Notes on a nanobody against a winged helix-turn-helix protein

Target, a winged helix-turn-helix domain-containing protein from an unclassified Actinocorallia: MSSPERINRTSRVPPYLQLADVLRERIDALMDGELLPSISRLMAEFNVGRGVVRNALAELERDGLVVVEAGVGAFRRPRPPQAAIPAAPGDTVSTRPPTATERRYYDLPPSVSMLVLRRAGQKEDEAYPGDRTVIRITDSPG

Starting binder, a nanobody, with residues numbered in sequence along the chain: QVQLQESGGGLVQPGGSLRLSCAASGTGSNVDAMGWYRQAPGKERELVASIFSGDSKYYAESVEGRFTISRDNVKNTLYLQMNSLKPEDTAMYYCRDLVRKSWGQGTQVTVSS

Co-folded model of the target and the binder:
């Protein structure tokens, strides 16, 4: 009988989080703006209730992966352009929650943190949005 | 803080055409994921067309083949070309930034003989 269900009802992980994880792989393969299957289709495919699907999509939206819009559906959130920030040995990188100002300025999804770069020998931190920043370790002083 | 300003609405006869514009401004603004919505008197606001990065476009069935959504990333402006207008197209038309969930103030389109 049934194909393997990807949602394990006996797991301590709630079904909606399991579904969100499964959907992440599909979302990664979507082009920006491409629609996901409807809620009804996802319910049928994964044999889960409407609430499970809605909660999974909400998690993905919090992560900045999809946009859920009434009348449209759920679609792949356009990826922000990536910026490469050079760093060198001796620099440190940490994370922190964004300030309200940073969240508005960069239009950050709720789950996105700031990358904080402290360059060796400098007193001030640099902060960059974590969903669109690559810290590139450069060779030692050439 | 994104600001959206629609223009180009007006009074037109059935079968006529209009081109709506929506200028996006403000810190971080872009037209990467945008929609045109409309609201007729006494009805709910409904999606008319949307456009995304990579130029993927989607249209409501009622306007397919008659309306064309487009954008100019240099001018940071969204467009809606409306052809073969019908009285049923009469509504306040709104621009929406789908990612930031922002609305413009709307521009009225009236199709009447």

The structures here, and every effect on binding, were computed with a structure prediction model; nothing was measured.

Trial 1. The binder is altered by valine 31 to leucine. Val31 lies in CDR1, the first binding loop, and has no steady contact with the target. The binder's grip is thereby tightened, by prediction, and the change is carried forward. Leu31 makes no steady contact either, but its neighbor, binder Asp32, now rests against target Pro78. The larger nonpolar side chain may act indirectly, through the loop; the contacts do not settle it.

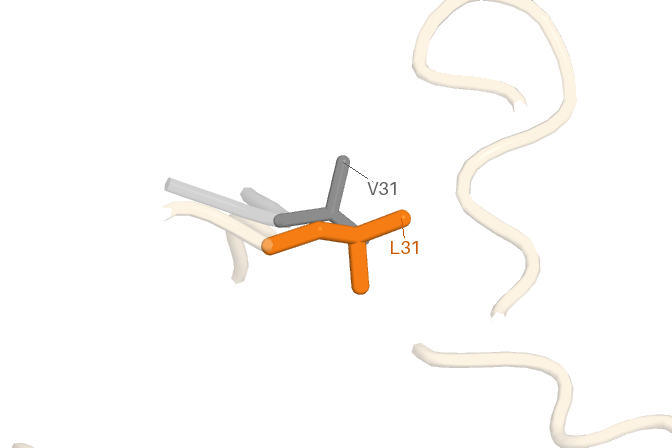
Close-up of valine 31 to leucine, old side chain gray and new one orange; no target residue, which would be blue, is close enough to be drawn. These views use one predicted model apiece and draw its polar contacts as dashes; the description keeps to bonds found in a majority of the models.

Trial 2. It is the variant with tyrosine 58 to glutamate, arginine 96 to aspartate and arginine 100 to glycine whose binding is assessed here. In the running best, Tyr58 (CDR2) has no steady contact, Arg96 (CDR3) packs against target Glu69 and forms a salt bridge with it, and Arg100 (CDR3) does the same with target Asp107. Predicted binding is far weaker than that of the running best, which stays. The model cannot place the variant reliably, so there are no new contacts to read. A likely contributor is charge: two positive partners of acidic target residues are gone, and Asp96 would repel Glu69.

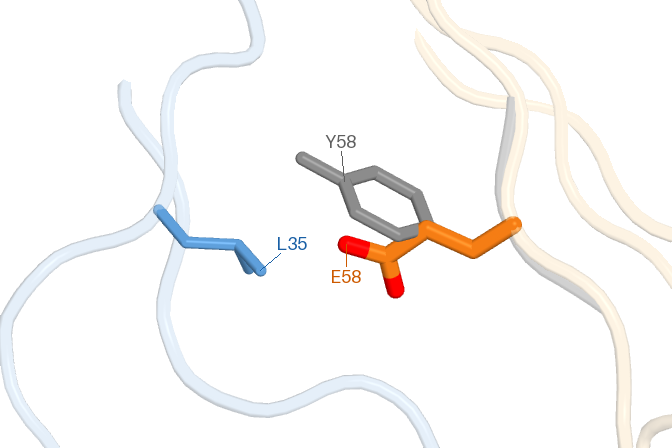
Close-up of tyrosine 58 to glutamate, the variant laid onto the earlier design's pose, with target Leu35.

Trial 3. The variant with serine 53 to glycine and arginine 96 to tyrosine is next. Ser53, in CDR2, packs on target Asp32; Arg96 holds target Glu69 by contact and salt bridge. The verdict is a drop: the variant is predicted to bind much worse, and the running best is kept. Again no trustworthy pose emerges. Tyrosine carries no positive charge to pair with Glu69, which probably hurts, though the share due to Gly53 cannot be separated.

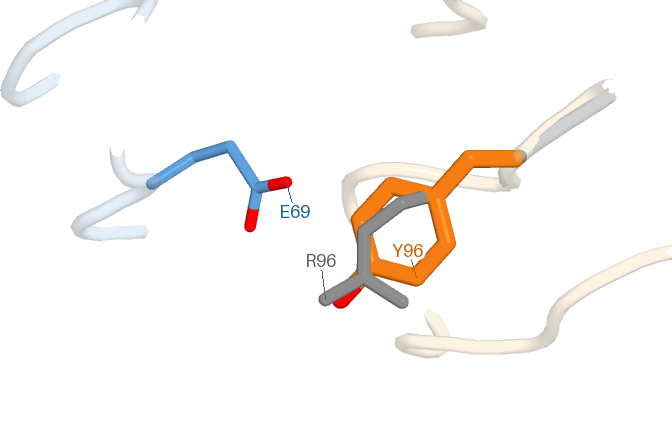
Close-up of arginine 96 to tyrosine, the variant laid onto the earlier design's pose, with target Glu69.

Trial 4. Phenylalanine 52 to asparagine on the target: Phe52, in CDR2, packs on target Gly33, Val72 and Phe75. The change is a probable impairment, and a large one, so it is not carried forward. The model finds no dependable placement for the variant. Because this is a single change, the predicted loss belongs to it. Asparagine is smaller and polar, a poor match for the nonpolar side chains of Val72 and Phe75.

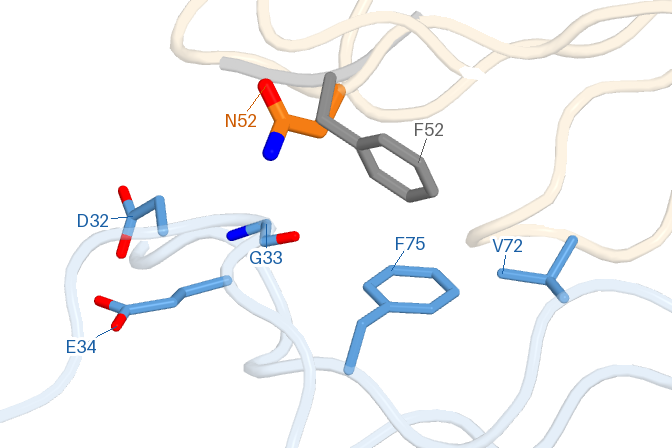
Close-up of phenylalanine 52 to asparagine, the variant laid onto the earlier design's pose, with target Asp32, Gly33, Glu34, Val72 and Phe75.

Trial 5. The binder is altered by phenylalanine 52 to isoleucine and leucine 98 to phenylalanine. Phe52 covers target Gly33, Val72 and Phe75, while Leu98, in CDR3, packs on target Glu69 and Phe75. The predicted grip is tightened, and both changes join the running best. Ile52 keeps Gly33 and Phe75 but lets go of Val72; Phe98 keeps its old contacts and picks up Val72. The broader aromatic ring at 98 plausibly helps on this nonpolar patch, but the two changes were made together and the credit stays shared.

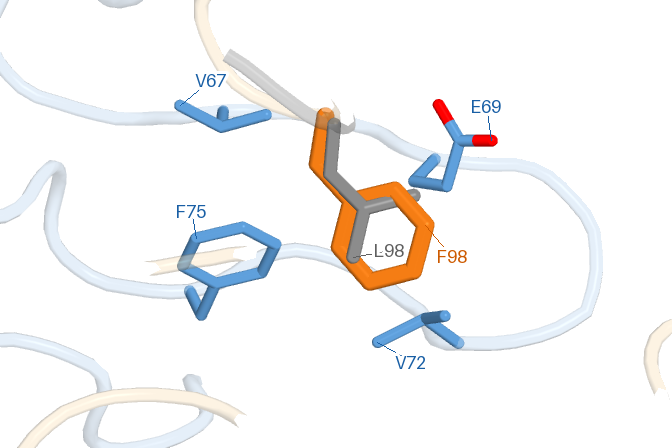
Close-up of leucine 98 to phenylalanine, with target Val67, Glu69, Val72 and Phe75.

Trial 6. It is the variant with aspartate 32 to leucine, serine 53 to glycine and arginine 96 to leucine whose binding is assessed here. Binder Asp32 (CDR1) packs on target Pro78; Ser53 packs on target Asp32 and its side chain hydrogen-bonds to that residue's backbone; Arg96 pairs with target Glu69. Predicted binding is far weaker than that of the running best, which stands. Leu32 touches target Asp32 as well as Pro78, and Val99 gains Pro78, yet Gly53 and Leu96 only graze their old partners. Losing the charge pair with Glu69 is a reasonable suspect.

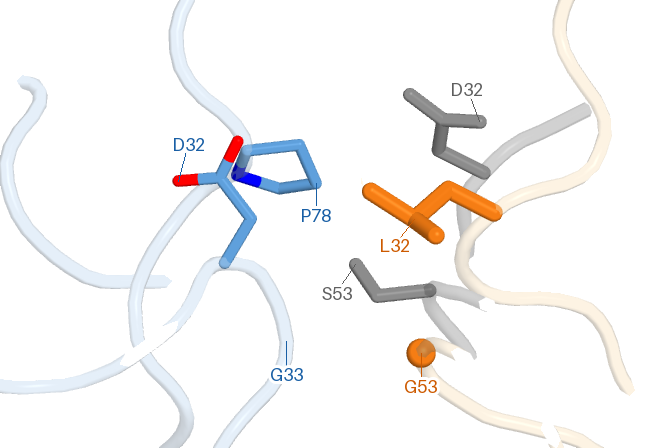
Close-up of serine 53 to glycine and aspartate 32 to leucine, with target Asp32, Gly33 and Pro78.

Trial 7. The variant with isoleucine 52 to phenylalanine and serine 53 to threonine is considered. Ile52 packs on target Gly33 and Phe75; Ser53 packs on target Asp32 and hydrogen-bonds to its backbone. This one is a drop, with much worse predicted binding, and the running best is unchanged. Phe52 regains Val72 and keeps Phe75 but leaves Gly33, and Thr53 still packs on Asp32 without the hydrogen bond. That lost bond may matter, but the contacts only partly explain so large a fall.

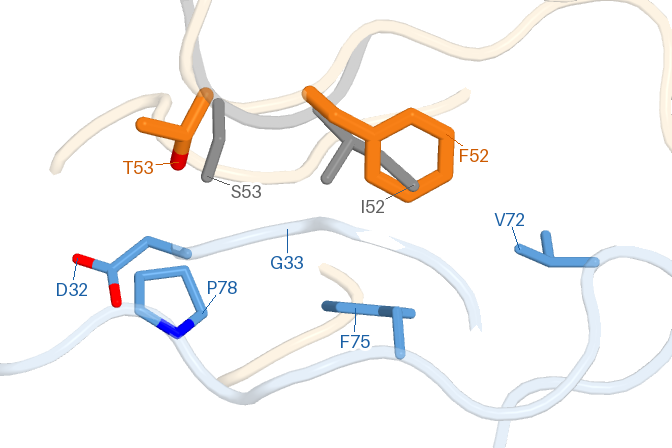
Close-up of isoleucine 52 to phenylalanine and serine 53 to threonine, with target Asp32, Gly33, Val72, Phe75 and Pro78.

Trial 8. Alanine 33 to phenylalanine, serine 53 to lysine and arginine 96 to glutamine on the target: Ala33, in CDR1, packs on target Phe75, Ser53 engages target Asp32, and Arg96 pairs with target Glu69. The set is a probable impairment, again large, and is set aside. The predicted pose is too uncertain to show what replaces these contacts. Glutamine is polar but uncharged, so it cannot restore the salt bridge; what Phe33 and Lys53 contribute remains unknown.

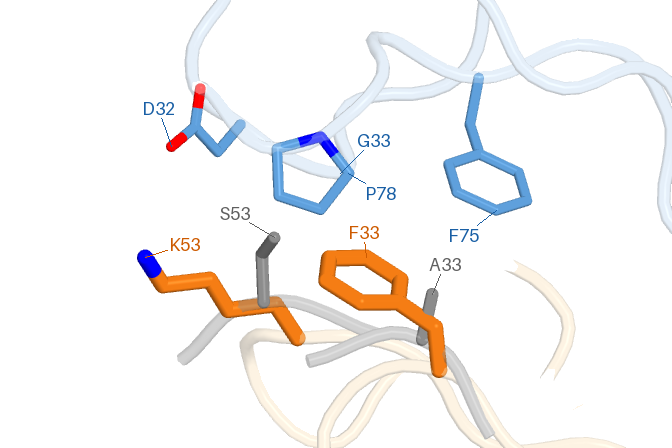
Close-up of alanine 33 to phenylalanine and serine 53 to lysine, with target Asp32, Gly33, Phe75 and Pro78.

Trial 9. The binder is altered by isoleucine 52 to valine, phenylalanine 98 to histidine and lysine 101 to histidine. Ile52 packs on target Gly33 and Phe75; Phe98 on target Glu69, Val72 and Phe75. Lys101, in CDR3, forms salt bridges with target Glu61 and Glu69 and hydrogen-bonds to the backbone of Val68. The predicted grip is greatly loosened, and the running best stays. No reliable pose is available. Histidine is mostly uncharged near neutral pH, so it probably replaces lysine poorly beside two glutamates, but no single change can be blamed.

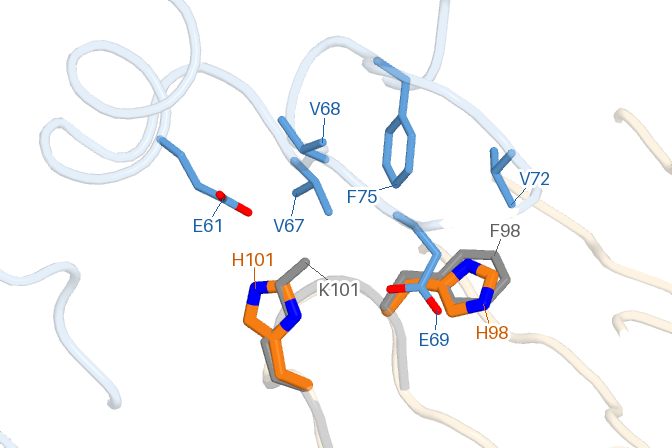
Close-up of phenylalanine 98 to histidine and lysine 101 to histidine, the variant laid onto the earlier design's pose, with target Glu61, Val67, Val68, Glu69, Val72 and Phe75.

Trial 10. It is the variant with aspartate 32 to tyrosine, isoleucine 52 to phenylalanine and serine 53 to threonine whose binding is assessed here. Binder Asp32 packs on target Pro78, Ile52 on target Gly33 and Phe75, and Ser53 on target Asp32, with a hydrogen bond to its backbone. Predicted binding is stronger than that of the running best, and all three changes are carried forward. The binder shifts on the target. Tyr32 packs on Asp32, Gly33 and Pro78; Phe52 on Leu35, Val72 and Phe75; Thr53 on Met31, Gly33 and Glu34, with a side-chain hydrogen bond to the backbone of Asp32 and a backbone-to-backbone one with Gly33. Val99 gains Phe75 and Pro78. In exchange, Tyr37 loses its hydrogen bonds to Glu69 and the backbone of Ala70, and Arg96 keeps only its salt bridge. Trial 7 made the other two changes on the same background and fell far, so Tyr32 appears to make the difference in their company, probably through its large aromatic side chain.

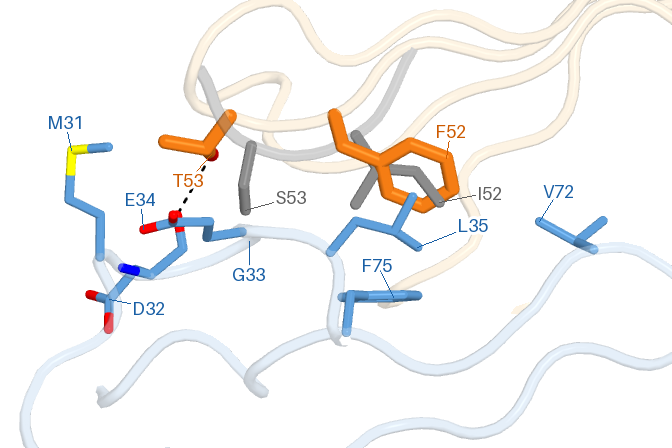
Close-up of serine 53 to threonine and isoleucine 52 to phenylalanine, the old binder laid onto the new pose, with target Met31, Asp32, Gly33, Glu34, Leu35, Val72 and Phe75.

Trial 11. The variant with serine 29 to alanine and asparagine 30 to serine comes next. Both positions are in CDR1, and neither old residue has a steady contact with the target. No gain, no loss is predicted, and the running best stays as it was. Ala29 and Ser30 make no steady contact either, which fits the flat result.

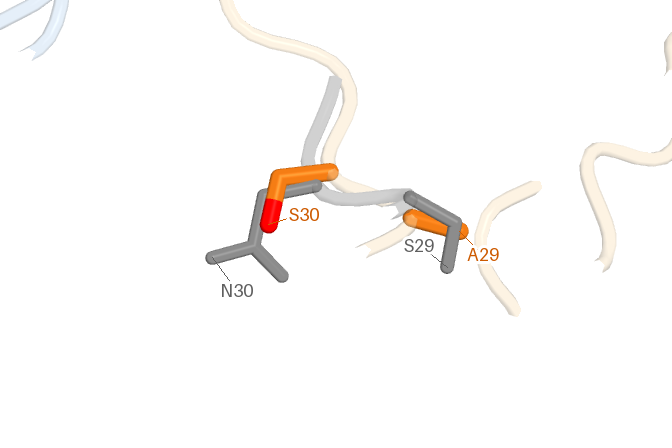
Close-up of serine 29 to alanine and asparagine 30 to serine; no target residue is close enough to be drawn.

Trial 12. Serine 29 to alanine on the target: here the change is made alone, at a position without steady target contact. It is a probable wash, and it is not carried forward. Ala29 also stays clear of the target, so losing a small polar group there seems to cost nothing.

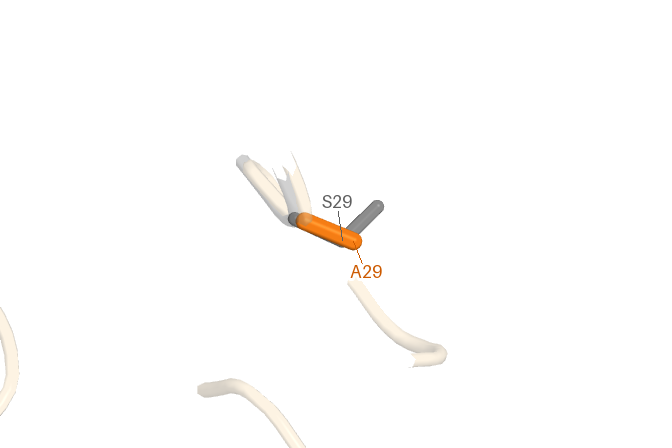
Close-up of serine 29 to alanine; no target residue is close enough to be drawn.

Trial 13. The binder is altered by tyrosine 32 to histidine and arginine 96 to leucine. Tyr32 packs on target Asp32, Gly33 and Pro78, and Arg96 forms its salt bridge with target Glu69. The predicted grip is greatly loosened, and the running best is retained. His32 keeps only Pro78, and Leu96 merely skims Glu69. Tyr37 recovers a hydrogen bond to Glu69, evidently not enough to compensate. A smaller ring at 32 and a missing charge at 96 could both contribute.

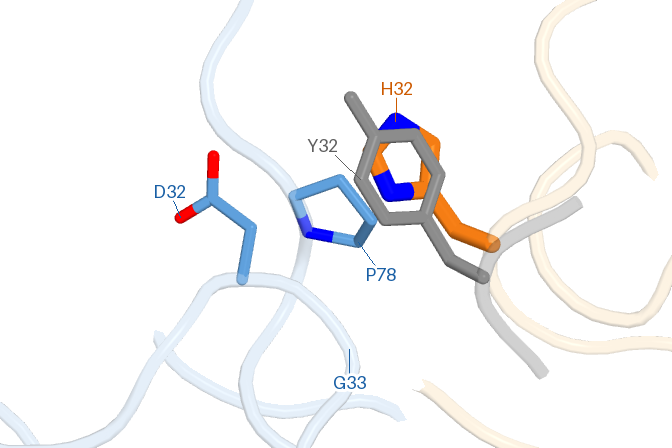
Close-up of tyrosine 32 to histidine, with target Asp32, Gly33 and Pro78.

Trial 14. It is the asparagine 30 to serine variant whose binding is assessed here, and Asn30 has no steady contact with the target. Predicted binding is on par with that of the running best, which is kept. Ser30 makes no steady contact either, so exchanging one polar residue for another appears to be neutral here.

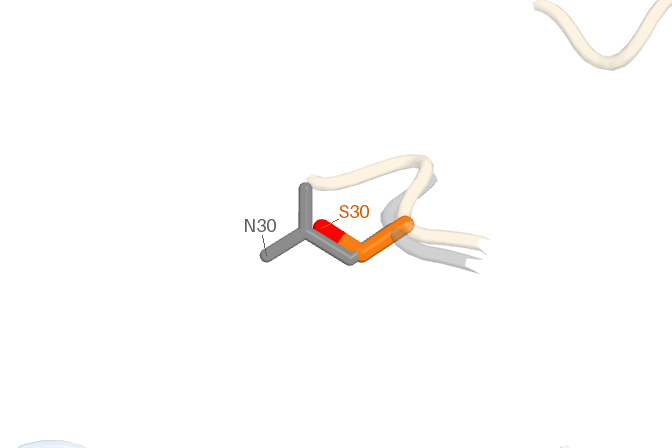
Close-up of asparagine 30 to serine; no target residue is close enough to be drawn.

Trial 15. The variant with tyrosine 32 to threonine alters a residue that packs on target Asp32, Gly33 and Pro78. It is a drop, with much worse predicted binding, and the running best stands. Thr32 keeps Gly33 and Pro78 but loses Asp32, while Tyr37 gains a hydrogen bond to Glu69. As a single change, it ties the predicted loss to position 32, where threonine is smaller and lacks the aromatic ring.

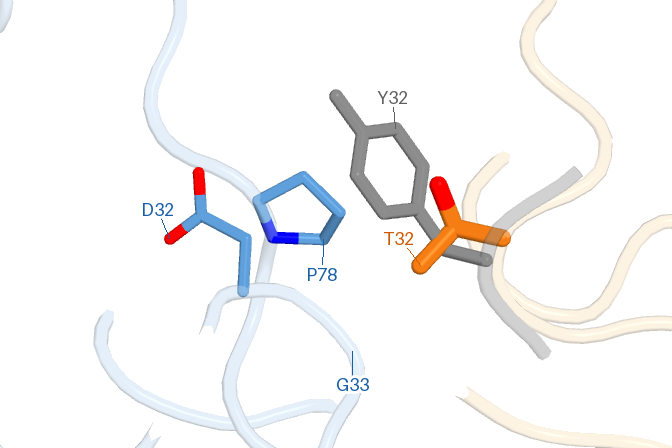
Close-up of tyrosine 32 to threonine, with target Asp32, Gly33 and Pro78.

The trials end here, and the overall best is the design from trial 10. It is predicted to bind far better than the start, with moderate confidence in its interface. It differs from the start by Leu31, Tyr32, Thr53 and Phe98; position 52 has returned to phenylalanine.

Final binder: QVQLQESGGGLVQPGGSLRLSCAASGTGSNLYAMGWYRQAPGKERELVASIFTGDSKYYAESVEGRFTISRDNVKNTLYLQMNSLKPEDTAMYYCRDFVRKSWGQGTQVTVSS

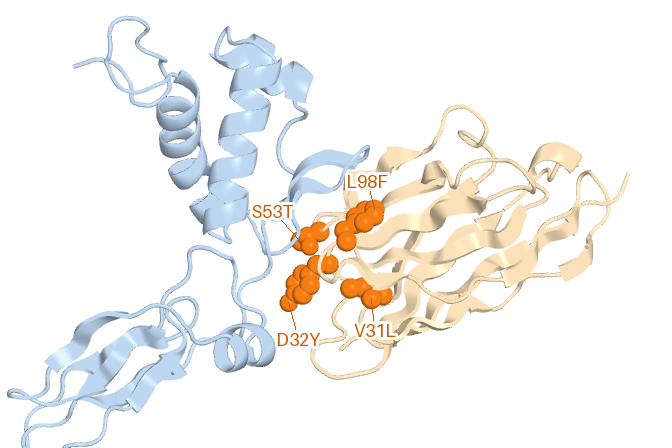
The whole final complex, target pale blue and binder pale orange, with the side chains that differ from the start as orange spheres.

What this target wants from a binder, as far as the predictions favor anything, is a nonpolar, largely aromatic surface flanked by positive charge. Position 32 favors tyrosine, against target Asp32, Gly33 and Pro78; threonine alone costs much. Position 52 needs a sizeable nonpolar side chain facing Phe75: phenylalanine and isoleucine both appear in improved designs, while asparagine alone fails badly. Phenylalanine at 98 suits Val72 and Phe75, though its gain came together with another change.

Positive charge belongs at 96 and 101, facing Glu69. Every replacement of Arg96 went with a large predicted loss, but always in company, so its own share is unproven; the same doubt covers Lys101. Position 53 depends on its surroundings: threonine accompanies a loss without Tyr32 and a gain with it, while glycine and lysine appear only in failed combinations. Ala33 is best left small until a larger residue is tested alone. Leucine at 31 helps without touching the target, and positions 29 and 30 tolerate the small changes tried.

The things to avoid are polar residues facing Val72 and Phe75, and acidic or uncharged ones facing Glu69.